# Shaping a nanobody against cold shock protein CspA

The bacterial cold shock protein CspA posed a mixed chemical problem: exposed phenylalanine rings lay on its strands, bordered by charged and polar side chains. A binder covering such a surface displaces water from both, which is generally favorable for the rings but costly for charges left without partners.

Target sequence: MITGTVKFFNPDKGFGFIAPETGGADAFVHISAVERAGMQTLDKDQRVSYELETDRRGKTSAINLQAA

Starting nanobody: QWQLVESGGGLVQAGGSLRLSCTASGRISDILIMGWYRQTAGNEREWVAYITDEGYTNYADSVKGRFTISRDNAKNTVYLQMNSLKPEDTAVYYCAAENLLDRYSYPSDDNVSWGQGTPVTVSS

Modelled complex:
């Protein structure tokens, strides 16, 4: 599990980015992952835990979100 | 489905600069995320940068501070300004467009359009 801070999330557009606590590139997060975690949205500066999933094209997204 | 055409690649000496362009066949204001990836022979494709429809930018650590992504919605074009180039930046650079209008679907191959690639060579 990685811990990060939400940079922004737009529920109408269905995505946002999470800044990892340890630094490095921000993680893309789709609203489907937020809803699977039982949340309706994410707020700026919210702390969350997550894992990274890389698809076959090399794209990386945050999954298995939890409140941190 | 978007059609994307990259341009601006070429041969440059280490320390030099190049500006890549990616022009889309549709309105890029409807594309939530556009980005650049790169691939070297025998290696997996590597993410380089993203830009959102609202102008949020995100960069891979290997290029942060040297590369700048920008977009011009009036021209349906996304740019990658590459400064302080290193031999390690040698790759084929691909433009990508992600359409996430289906907010109930997990991201899939059908939501991403790719360009044909533009080669960049940085000589030492």
């Amino acid at each position: 599990m990685i811990t990060g801070t939400v940079k922004f999330f737009n529920p109408d557009k269905g995505f946002g980015f999470i800044a990892p606590e340890t630094g490095g590139a921000d993680a893309f997060v789709h609203i489907s992952a937020v809803e699977r975690a039982g949340m309706q949205t994410l707020d700026k500066d919210q702390r969350v835990s997550y894992e990274l999933e890389t698809d076959r094209r090399g794209k990386t997204s945050a999954i298995n979100l939890q409140a941190a | 489905q978007w059609q994307l055409v990259e341009s601006g690649g070429g041969l440059v000496q280490a320390g030099g600069s190049l500006r890549l362009s990616c022009t889309a066949s549709g309105r890029i204001s409807d594309i939530l995320i556009m980005g650049w990836y790169r691939q070297t022979a025998g290696n997996e494709r590597e993410w380089v940068a993203y830009i959102t429809d609202e102008g949020y930018t995100n960069y891979a650590d290997s290029v942060k501070g040297r590369f700048t992504i920008s977009r011009d919605n009036a021209k349906n074009t996304v740019y990658l300004q590459m400064n302080s180039l290193k031999p390690e930046d040698t790759a084929v650079y691909y433009c990508a467009a992600e359409n996430l209008l289906d907010r109930y679907s997990y991201p899939s191959d059908d939501n991403v359009s790719w360009g044909q690639g533009t080669p960049v060579t940085v000589s030492s």

Every structure here, and every gain, loss or tie, was computed rather than measured. Numbering runs sequentially along each chain, not by an antibody scheme, and CDR1 to CDR3 are the nanobody's binding loops. Each variant was built on the current lead, initially the starting nanobody.

## Tyrosine 59 to phenylalanine, leucine 100 to isoleucine

In CDR2, Tyr59 grazed the target's Ala25, while CDR3's Leu100 rested on target Phe15 and Phe28. Predicted affinity was essentially unchanged, and neither swap was kept. Ile100 covered the same rings and reached target His30, suggesting that either aliphatic shape fitted.

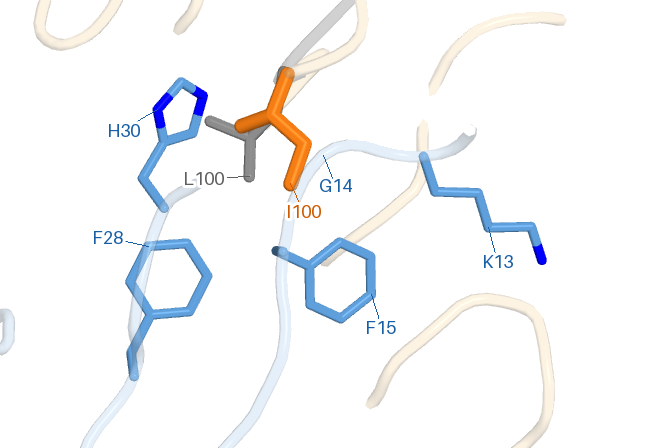
Leucine 100 to isoleucine near target Phe15, Phe28 and His30, with the old side chain gray, the new orange and the target blue. Here and below, any dashes link polar atoms that lie close in one sampled model; a bond that most other predictions lack is treated as absent in the text.

## Serine 105 to lysine, tyrosine 106 to phenylalanine

These CDR3 residues made glancing contacts, Ser105 with target His30 and Tyr106 with target Ser32 and Glu53. The calculation showed no clear preference, so the current lead stayed. Phe106 settled against target Ser61 and Ile63 without evident benefit, while Lys105 remained peripheral.

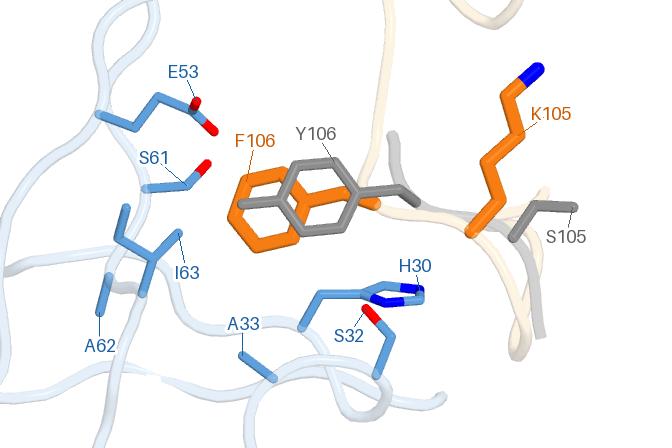
Serine 105 to lysine and tyrosine 106 to phenylalanine, near target His30, Ser61 and Ile63.

## Leucine 32 to phenylalanine, aspartate 53 to leucine

CDR1's Leu32 lay against target Lys13 and Phe15, and CDR2's Asp53 formed a salt bridge with that lysine. Predicted affinity decreased, and the pair was dropped. No reliable binding geometry emerged; the lost charge pairing or the bulkier ring may have been responsible.

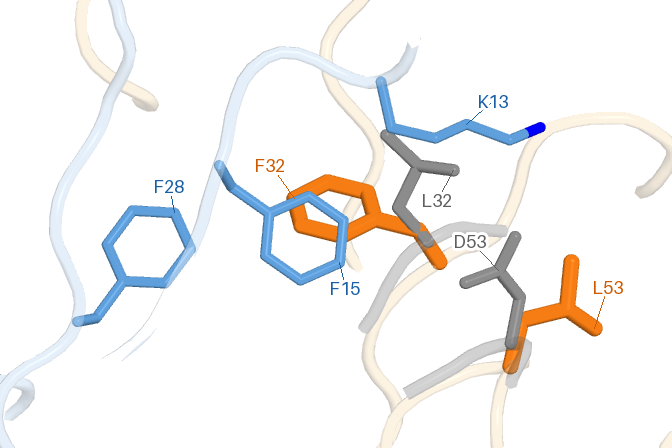
Leucine 32 to phenylalanine and aspartate 53 to leucine, near target Lys13, Phe15 and Phe28.

## Arginine 103 to phenylalanine, valine 112 to glutamate

Within CDR3, Arg103 touched target Ile31 and Val112 touched target Arg57. By the model, this variant was about as likely to bind, and it was not adopted. The nanobody shifted, bringing Phe103 onto target Phe28 and Lys59 and framework Trp47 onto target Arg57. Binder Leu32 and Ile33 left target Phe15, so gains and losses perhaps cancelled.

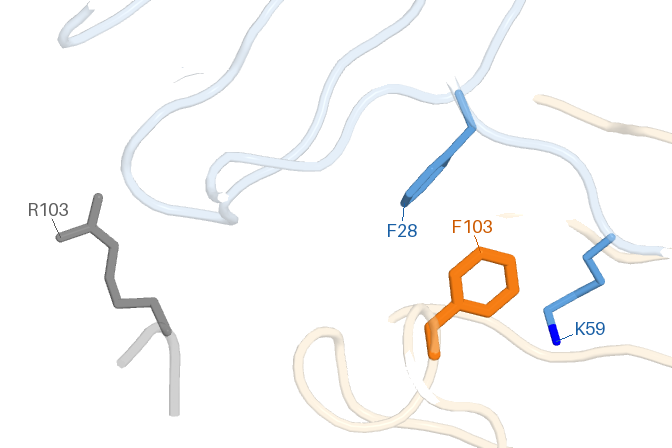
Arginine 103 to phenylalanine near target Phe28 and Lys59, with the old binder overlaid on the new pose.

## Aspartate 53 to asparagine, tyrosine 59 to valine, tyrosine 106 to glycine, aspartate 109 to glycine

The binder's Asp53 paired with target Lys13, and its Asp109 with target Arg56 and Arg57; both tyrosines made only light contact. The calculation disfavored the variant, which was discarded. It could not be placed confidently, possibly because salt bridges vanished or the glycines loosened CDR3.

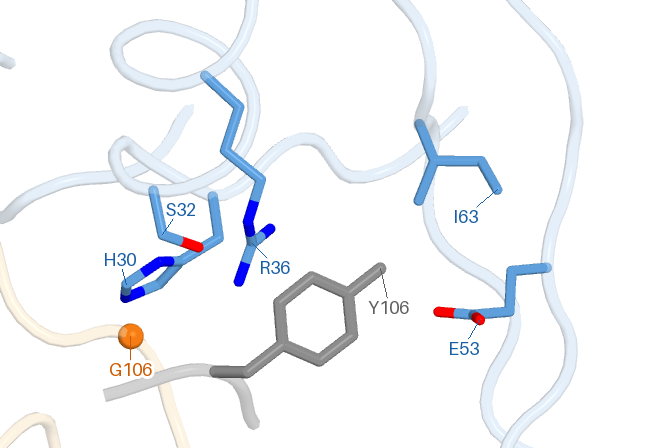
Tyrosine 106 to glycine near target Ser32, Glu53 and Ile63.

## Isoleucine 33 to threonine, tyrosine 104 to phenylalanine

CDR1's Ile33 covered target Phe15 and Phe28, whereas CDR3's Tyr104 only brushed target Glu35. Predicted affinity was lower, and the current lead stood. Small, polar threonine might have covered the rings poorly, but the modelled complex was too uncertain to tell.

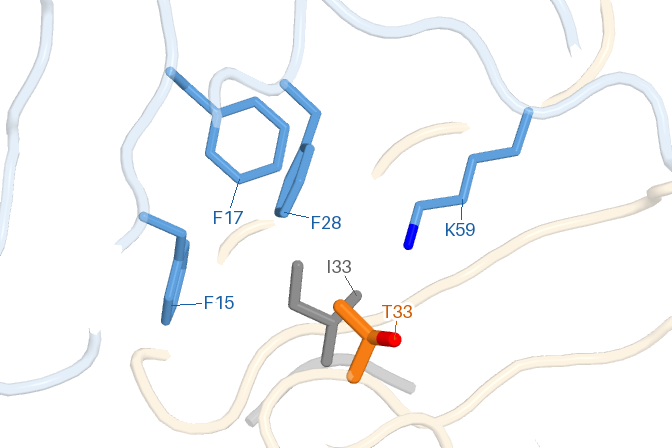
Isoleucine 33 to threonine near target Phe15, Phe17 and Phe28.

## Tyrosine 56 to aspartate, asparagine 58 to lysine, tyrosine 59 to valine, leucine 100 to serine

CDR2's Tyr56 lay across target Lys7, Phe8 and Phe17 and, like its neighbor Asn58, hydrogen-bonded to target Asp26. Binder Tyr59 skimmed target Ala25, and binder Leu100 covered target Phe15 and Phe28. The model judged the variant less likely to bind, and it was set aside. No dependable pose resulted, plausibly because small polar groups replaced the cover on the target's rings.

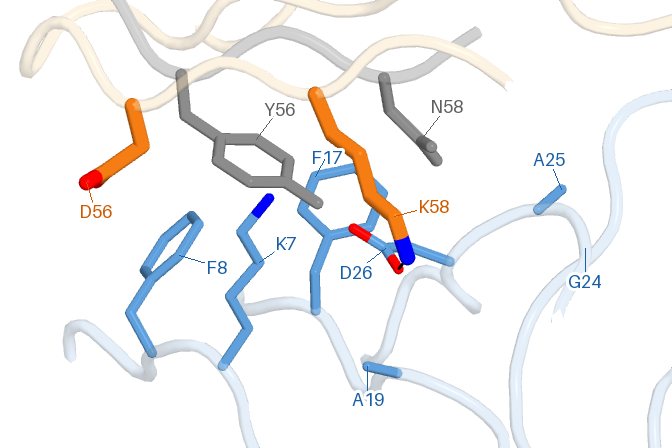
Tyrosine 56 to aspartate and asparagine 58 to lysine, near target Phe8, Phe17 and Asp26.

## Aspartate 102 to asparagine, tyrosine 104 to arginine, proline 107 to phenylalanine, serine 108 to glycine

In CDR3, Pro107 sat against target His30 and Tyr104 grazed target Glu35; the other two had no lasting contacts. Predicted affinity increased, and this variant became the current lead.

Phe107 lay against target Glu53, Asp55, Lys59, Thr60 and Ser61, and Arg104 made a backbone hydrogen bond to target Arg36. In the framework, Glu44 paired with target Arg56, while Trp47 left target Ala25 for a backbone-to-backbone bond with target Arg57. This broader hold may have outweighed contacts lost by binder Ile33 and Asn58, though no single swap could be credited.

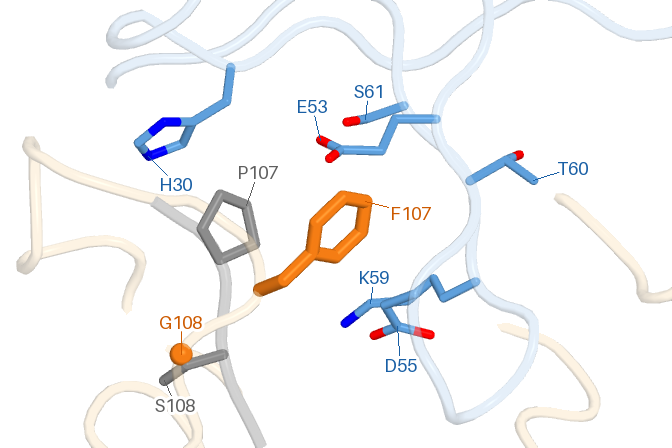
Proline 107 to phenylalanine and serine 108 to glycine, near target Glu53, Asp55 and Lys59.

## Isoleucine 33 to arginine, leucine 101 to arginine

Binder Ile33 now touched only target Phe28, and CDR3's Leu101 had no regular partner. The calculation favored the pair, and both entered the current lead. Arg101 lay along target Lys13 and hydrogen-bonded to the backbone of target Asp12. Arg33 still covered target Phe28, despite the like charge of target Lys59 nearby. Arginine's long stem and polar tip may have suited this mixed surface.

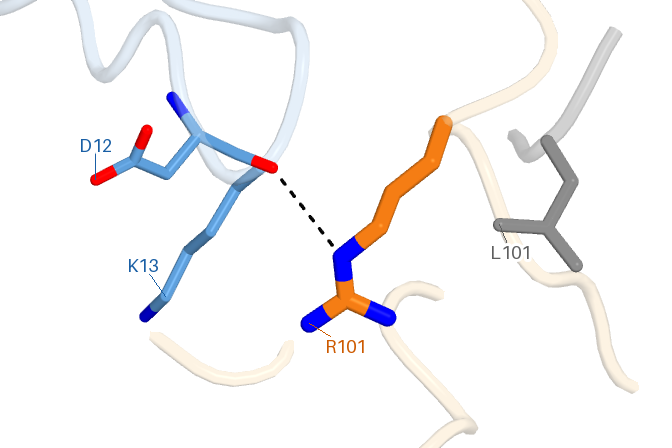
Leucine 101 to arginine near target Asp12 and Lys13.

## Tyrosine 50 to phenylalanine, leucine 100 to glutamine, arginine 101 to tryptophan, asparagine 102 to glutamine

CDR2's Tyr50 contacted target Phe17 and Lys59. In CDR3, Leu100 covered target Phe15 and Phe28, Arg101 engaged target Asp12 and Lys13, and both Leu100 and Asn102 made backbone bonds to target His30. Predicted affinity decreased sharply, and nothing was kept. The binder shifted, with Trp101 taking over the rings as Gln100 disengaged. That rearrangement, which also broke framework Tyr37's bond to target Lys59, apparently cost more than it returned.

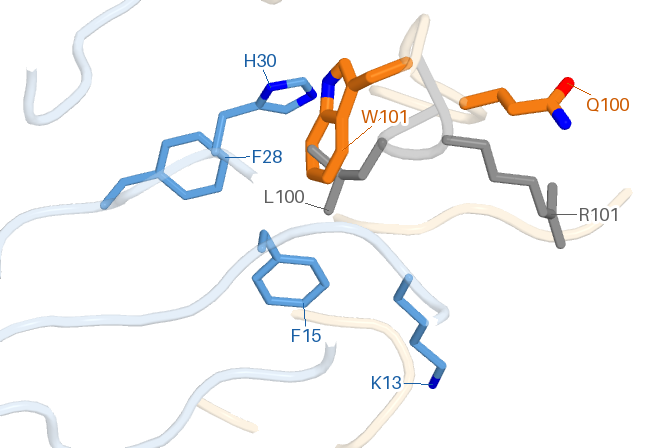
Leucine 100 to glutamine and arginine 101 to tryptophan near target Phe15, Phe28 and His30, with the old binder overlaid.

## Arginine 33 to methionine, arginine 103 to tyrosine

Binder Arg33 rested on target Phe28, while binder Arg103 touched target Ile31 and paired with target Glu35. The calculation strongly disfavored this variant, leaving the current lead in place. Met33 retained the ring contact, and Tyr103 lay along target His30, Ile31 and Ser32. Losing the salt bridge may have contributed, but the contacts did not explain so large a drop.

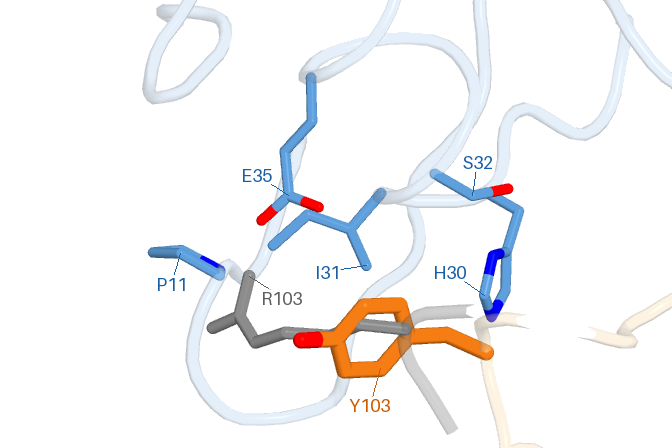
Arginine 103 to tyrosine near target His30, Ile31 and Glu35.

## Asparagine 102 to isoleucine, arginine 103 to threonine

Binder Asn102 made a backbone bond to target His30, beside Arg103's contacts with target Ile31 and Glu35. Predicted affinity held roughly level, and the swaps were left behind. Ile102 lost contact and Thr103 met target His30, while binder Tyr106 gained hydrogen bonds and binder Asp109 lost its salt bridges. The pairing with target Glu35 therefore seemed replaceable.

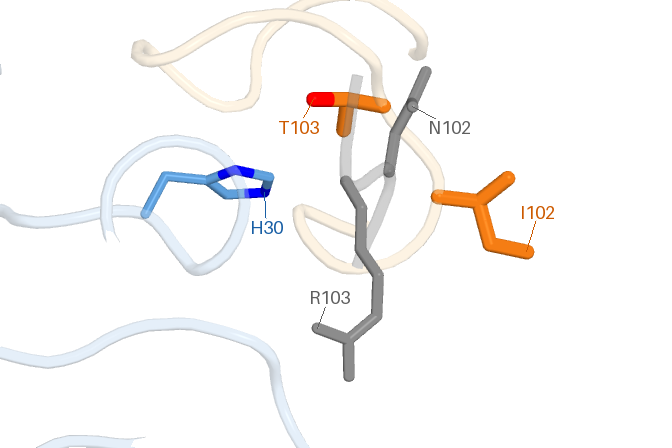
Asparagine 102 to isoleucine and arginine 103 to threonine near target His30, with the old binder overlaid.

## Aspartate 30 to serine, asparagine 111 to proline

Neither CDR1's Asp30 nor CDR3's Asn111 touched the target consistently. Predicted affinity was higher, and both swaps joined the current lead. The new residues also lacked stable contacts, so the effect was probably indirect, perhaps through loop shape. Binder Tyr106 gained hydrogen bonds to target Arg36 and Ser61, although binder Asp109 lost its salt bridges.

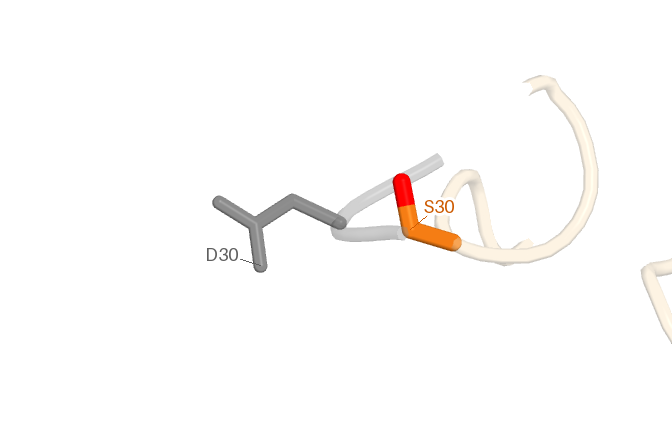
Aspartate 30 to serine, with the old binder overlaid and no target residue close enough to draw.

## Leucine 32 to glutamine, tyrosine 56 to lysine, arginine 103 to tyrosine, phenylalanine 107 to glutamine

Between them, binder Leu32 and Tyr56 covered target Phe8, Phe15 and Phe17. In CDR3, Arg103 paired with target Glu35, and Phe107 lay on the strands around target Asp55 and Thr60. By the model, binding became much less likely, and the variant was dropped. Its placement was uncertain, but polar replacements could have exposed the rings, and Lys56 might have repelled target Lys7.

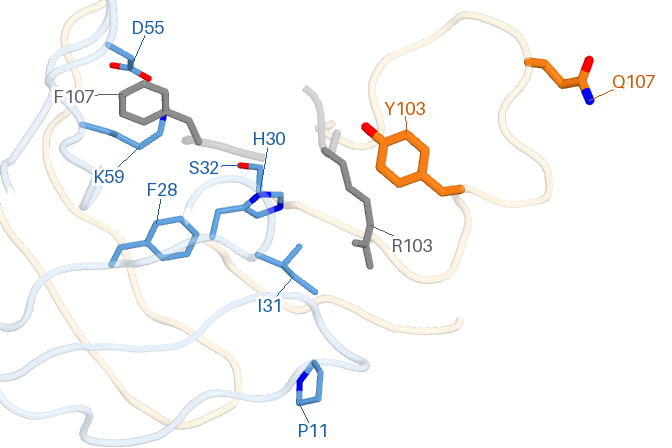
Arginine 103 to tyrosine and phenylalanine 107 to glutamine, overlaid on the earlier pose near target His30, Ile31 and Asp55.

## Leucine 32 to threonine, tyrosine 50 to arginine

Binder Leu32 met target Lys13 and Phe15, and binder Tyr50 met target Phe17 and Lys59. Predicted affinity was far lower, so neither swap survived. Without a trustworthy pose, reduced ring coverage and repulsion from target Lys59 remained only possible explanations.

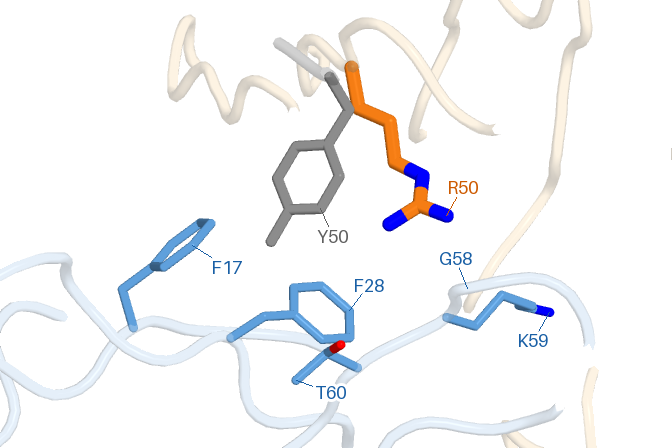
Tyrosine 50 to arginine near target Phe17, Phe28 and Lys59.

## Arginine 103 to lysine, phenylalanine 107 to serine

Binder Arg103 engaged target Ile31 and Glu35, while binder Phe107 spanned target Glu53 to Asp55, Thr60 and Ser61. Predicted affinity hardly moved, and the current lead was retained. Both replacements merely skimmed the target, suggesting that the original side chains mattered less than their contacts implied.

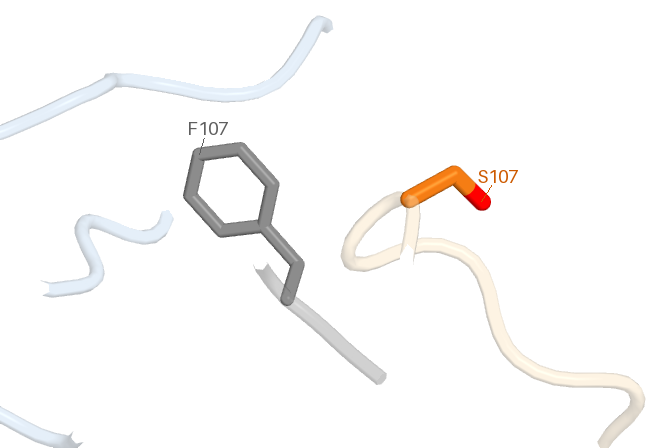
Phenylalanine 107 to serine, with the old binder overlaid and no target residue close enough to draw.

## Arginine 33 to phenylalanine, arginine 104 to glycine, glycine 108 to serine, aspartate 110 to leucine

Binder Arg33 lay against target Phe28 and Lys59. In CDR3, Arg104 made a backbone bond to target Arg36, Gly108 brushed target His30, and Asp110 paired with target Arg56 and Arg57. The variant was heavily disfavored by the calculation and discarded. Phe33 covered target Phe15 and Phe28 and Ser108 met target Asp55, but Gly104 and Leu110 disengaged. Added ring contact apparently could not offset the lost polar interactions or an altered loop.

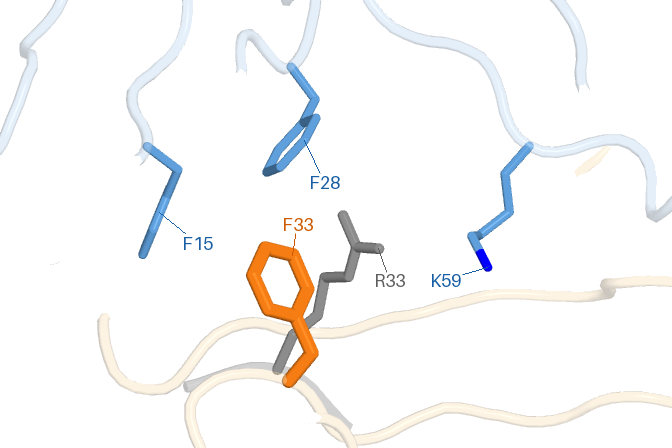
Arginine 33 to phenylalanine near target Phe15, Phe28 and Lys59.

## Tyrosine 56 to phenylalanine, phenylalanine 107 to methionine

Binder Tyr56 covered target Lys7, Phe8 and Phe17, and binder Phe107 lay on the strands around target Asp55. Predicted affinity was similar, and the swaps were not carried forward. Phe56 kept both ring contacts, suggesting that the hydroxyl was dispensable, while Met107 still reached target Glu53 and Asp55.

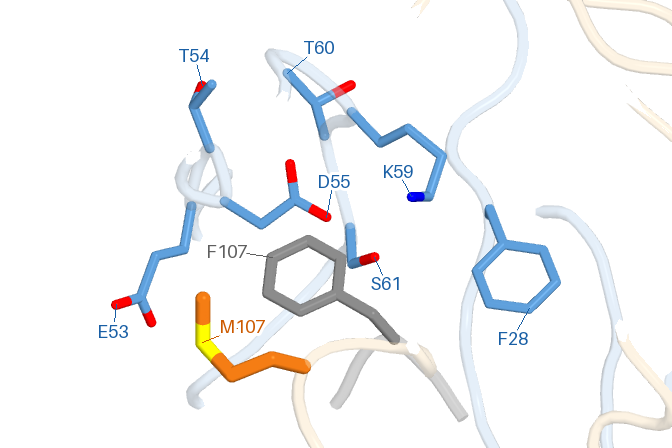
Phenylalanine 107 to methionine near target Glu53, Asp55 and Thr60.

## Glutamate 98 to arginine, asparagine 102 to leucine

In CDR3, Glu98 only grazed target Lys59, and Asn102 only grazed target His30. Predicted affinity decreased greatly, and the current lead remained. The model found no convincing arrangement. Reversing a charge near target Lys59, already close to binder Arg33, may have crowded positive groups together.

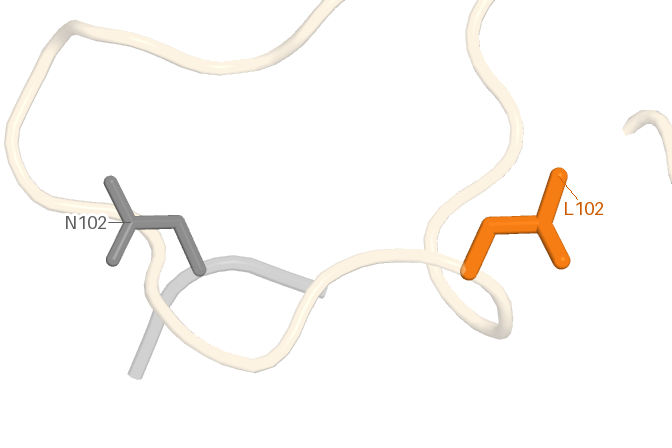
Asparagine 102 to leucine, overlaid on the earlier pose with no target residue close enough to draw.

## The final design

The best design carried Ser30, Arg33, Arg101, Asn102, Arg104, Phe107, Gly108 and Pro111. Its predicted affinity was far higher than the starting nanobody's, with moderate confidence in the modelled interface.

Final sequence: QWQLVESGGGLVQAGGSLRLSCTASGRISSILRMGWYRQTAGNEREWVAYITDEGYTNYADSVKGRFTISRDNAKNTVYLQMNSLKPEDTAVYYCAAENLRNRRSYFGDDPVSWGQGTPVTVSS

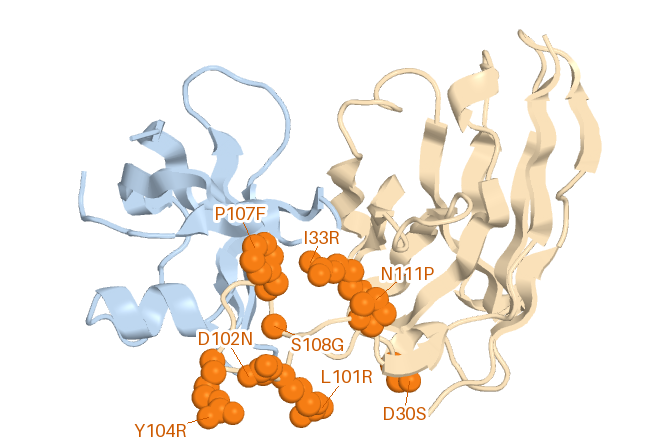
The final complex, with the target pale blue, the binder pale orange and the changed side chains as orange spheres.

## What the target asked of a binder

The predictions favored nonpolar cover for the target's phenylalanines: leucine at binder position 32, leucine or isoleucine at 100, tyrosine at 50 and an aromatic ring at 56. Designs with arginine at binder position 33 fared best, although that swap was never tested alone.

Around this core, the favored design paired binder Asp53 and Glu54 with target Lys13, binder Glu44 with target Arg56, and binder Asp110 with target Arg56 and Arg57. Framework Tyr37 and Trp47 held target Arg57 and Lys59, while CDR3 made backbone bonds to target His30, Ser32 and Arg36. Binder positions 103 and 107 tolerated several side chains, though both variants containing Tyr103 were strongly disfavored.

The calculations argued against combinations that stripped nonpolar cover from the rings, removed the binder's acids at 53 or 110, or put arginine at 50 or 98 near target Lys59. Because the swaps always came in groups, these preferences remained inferences.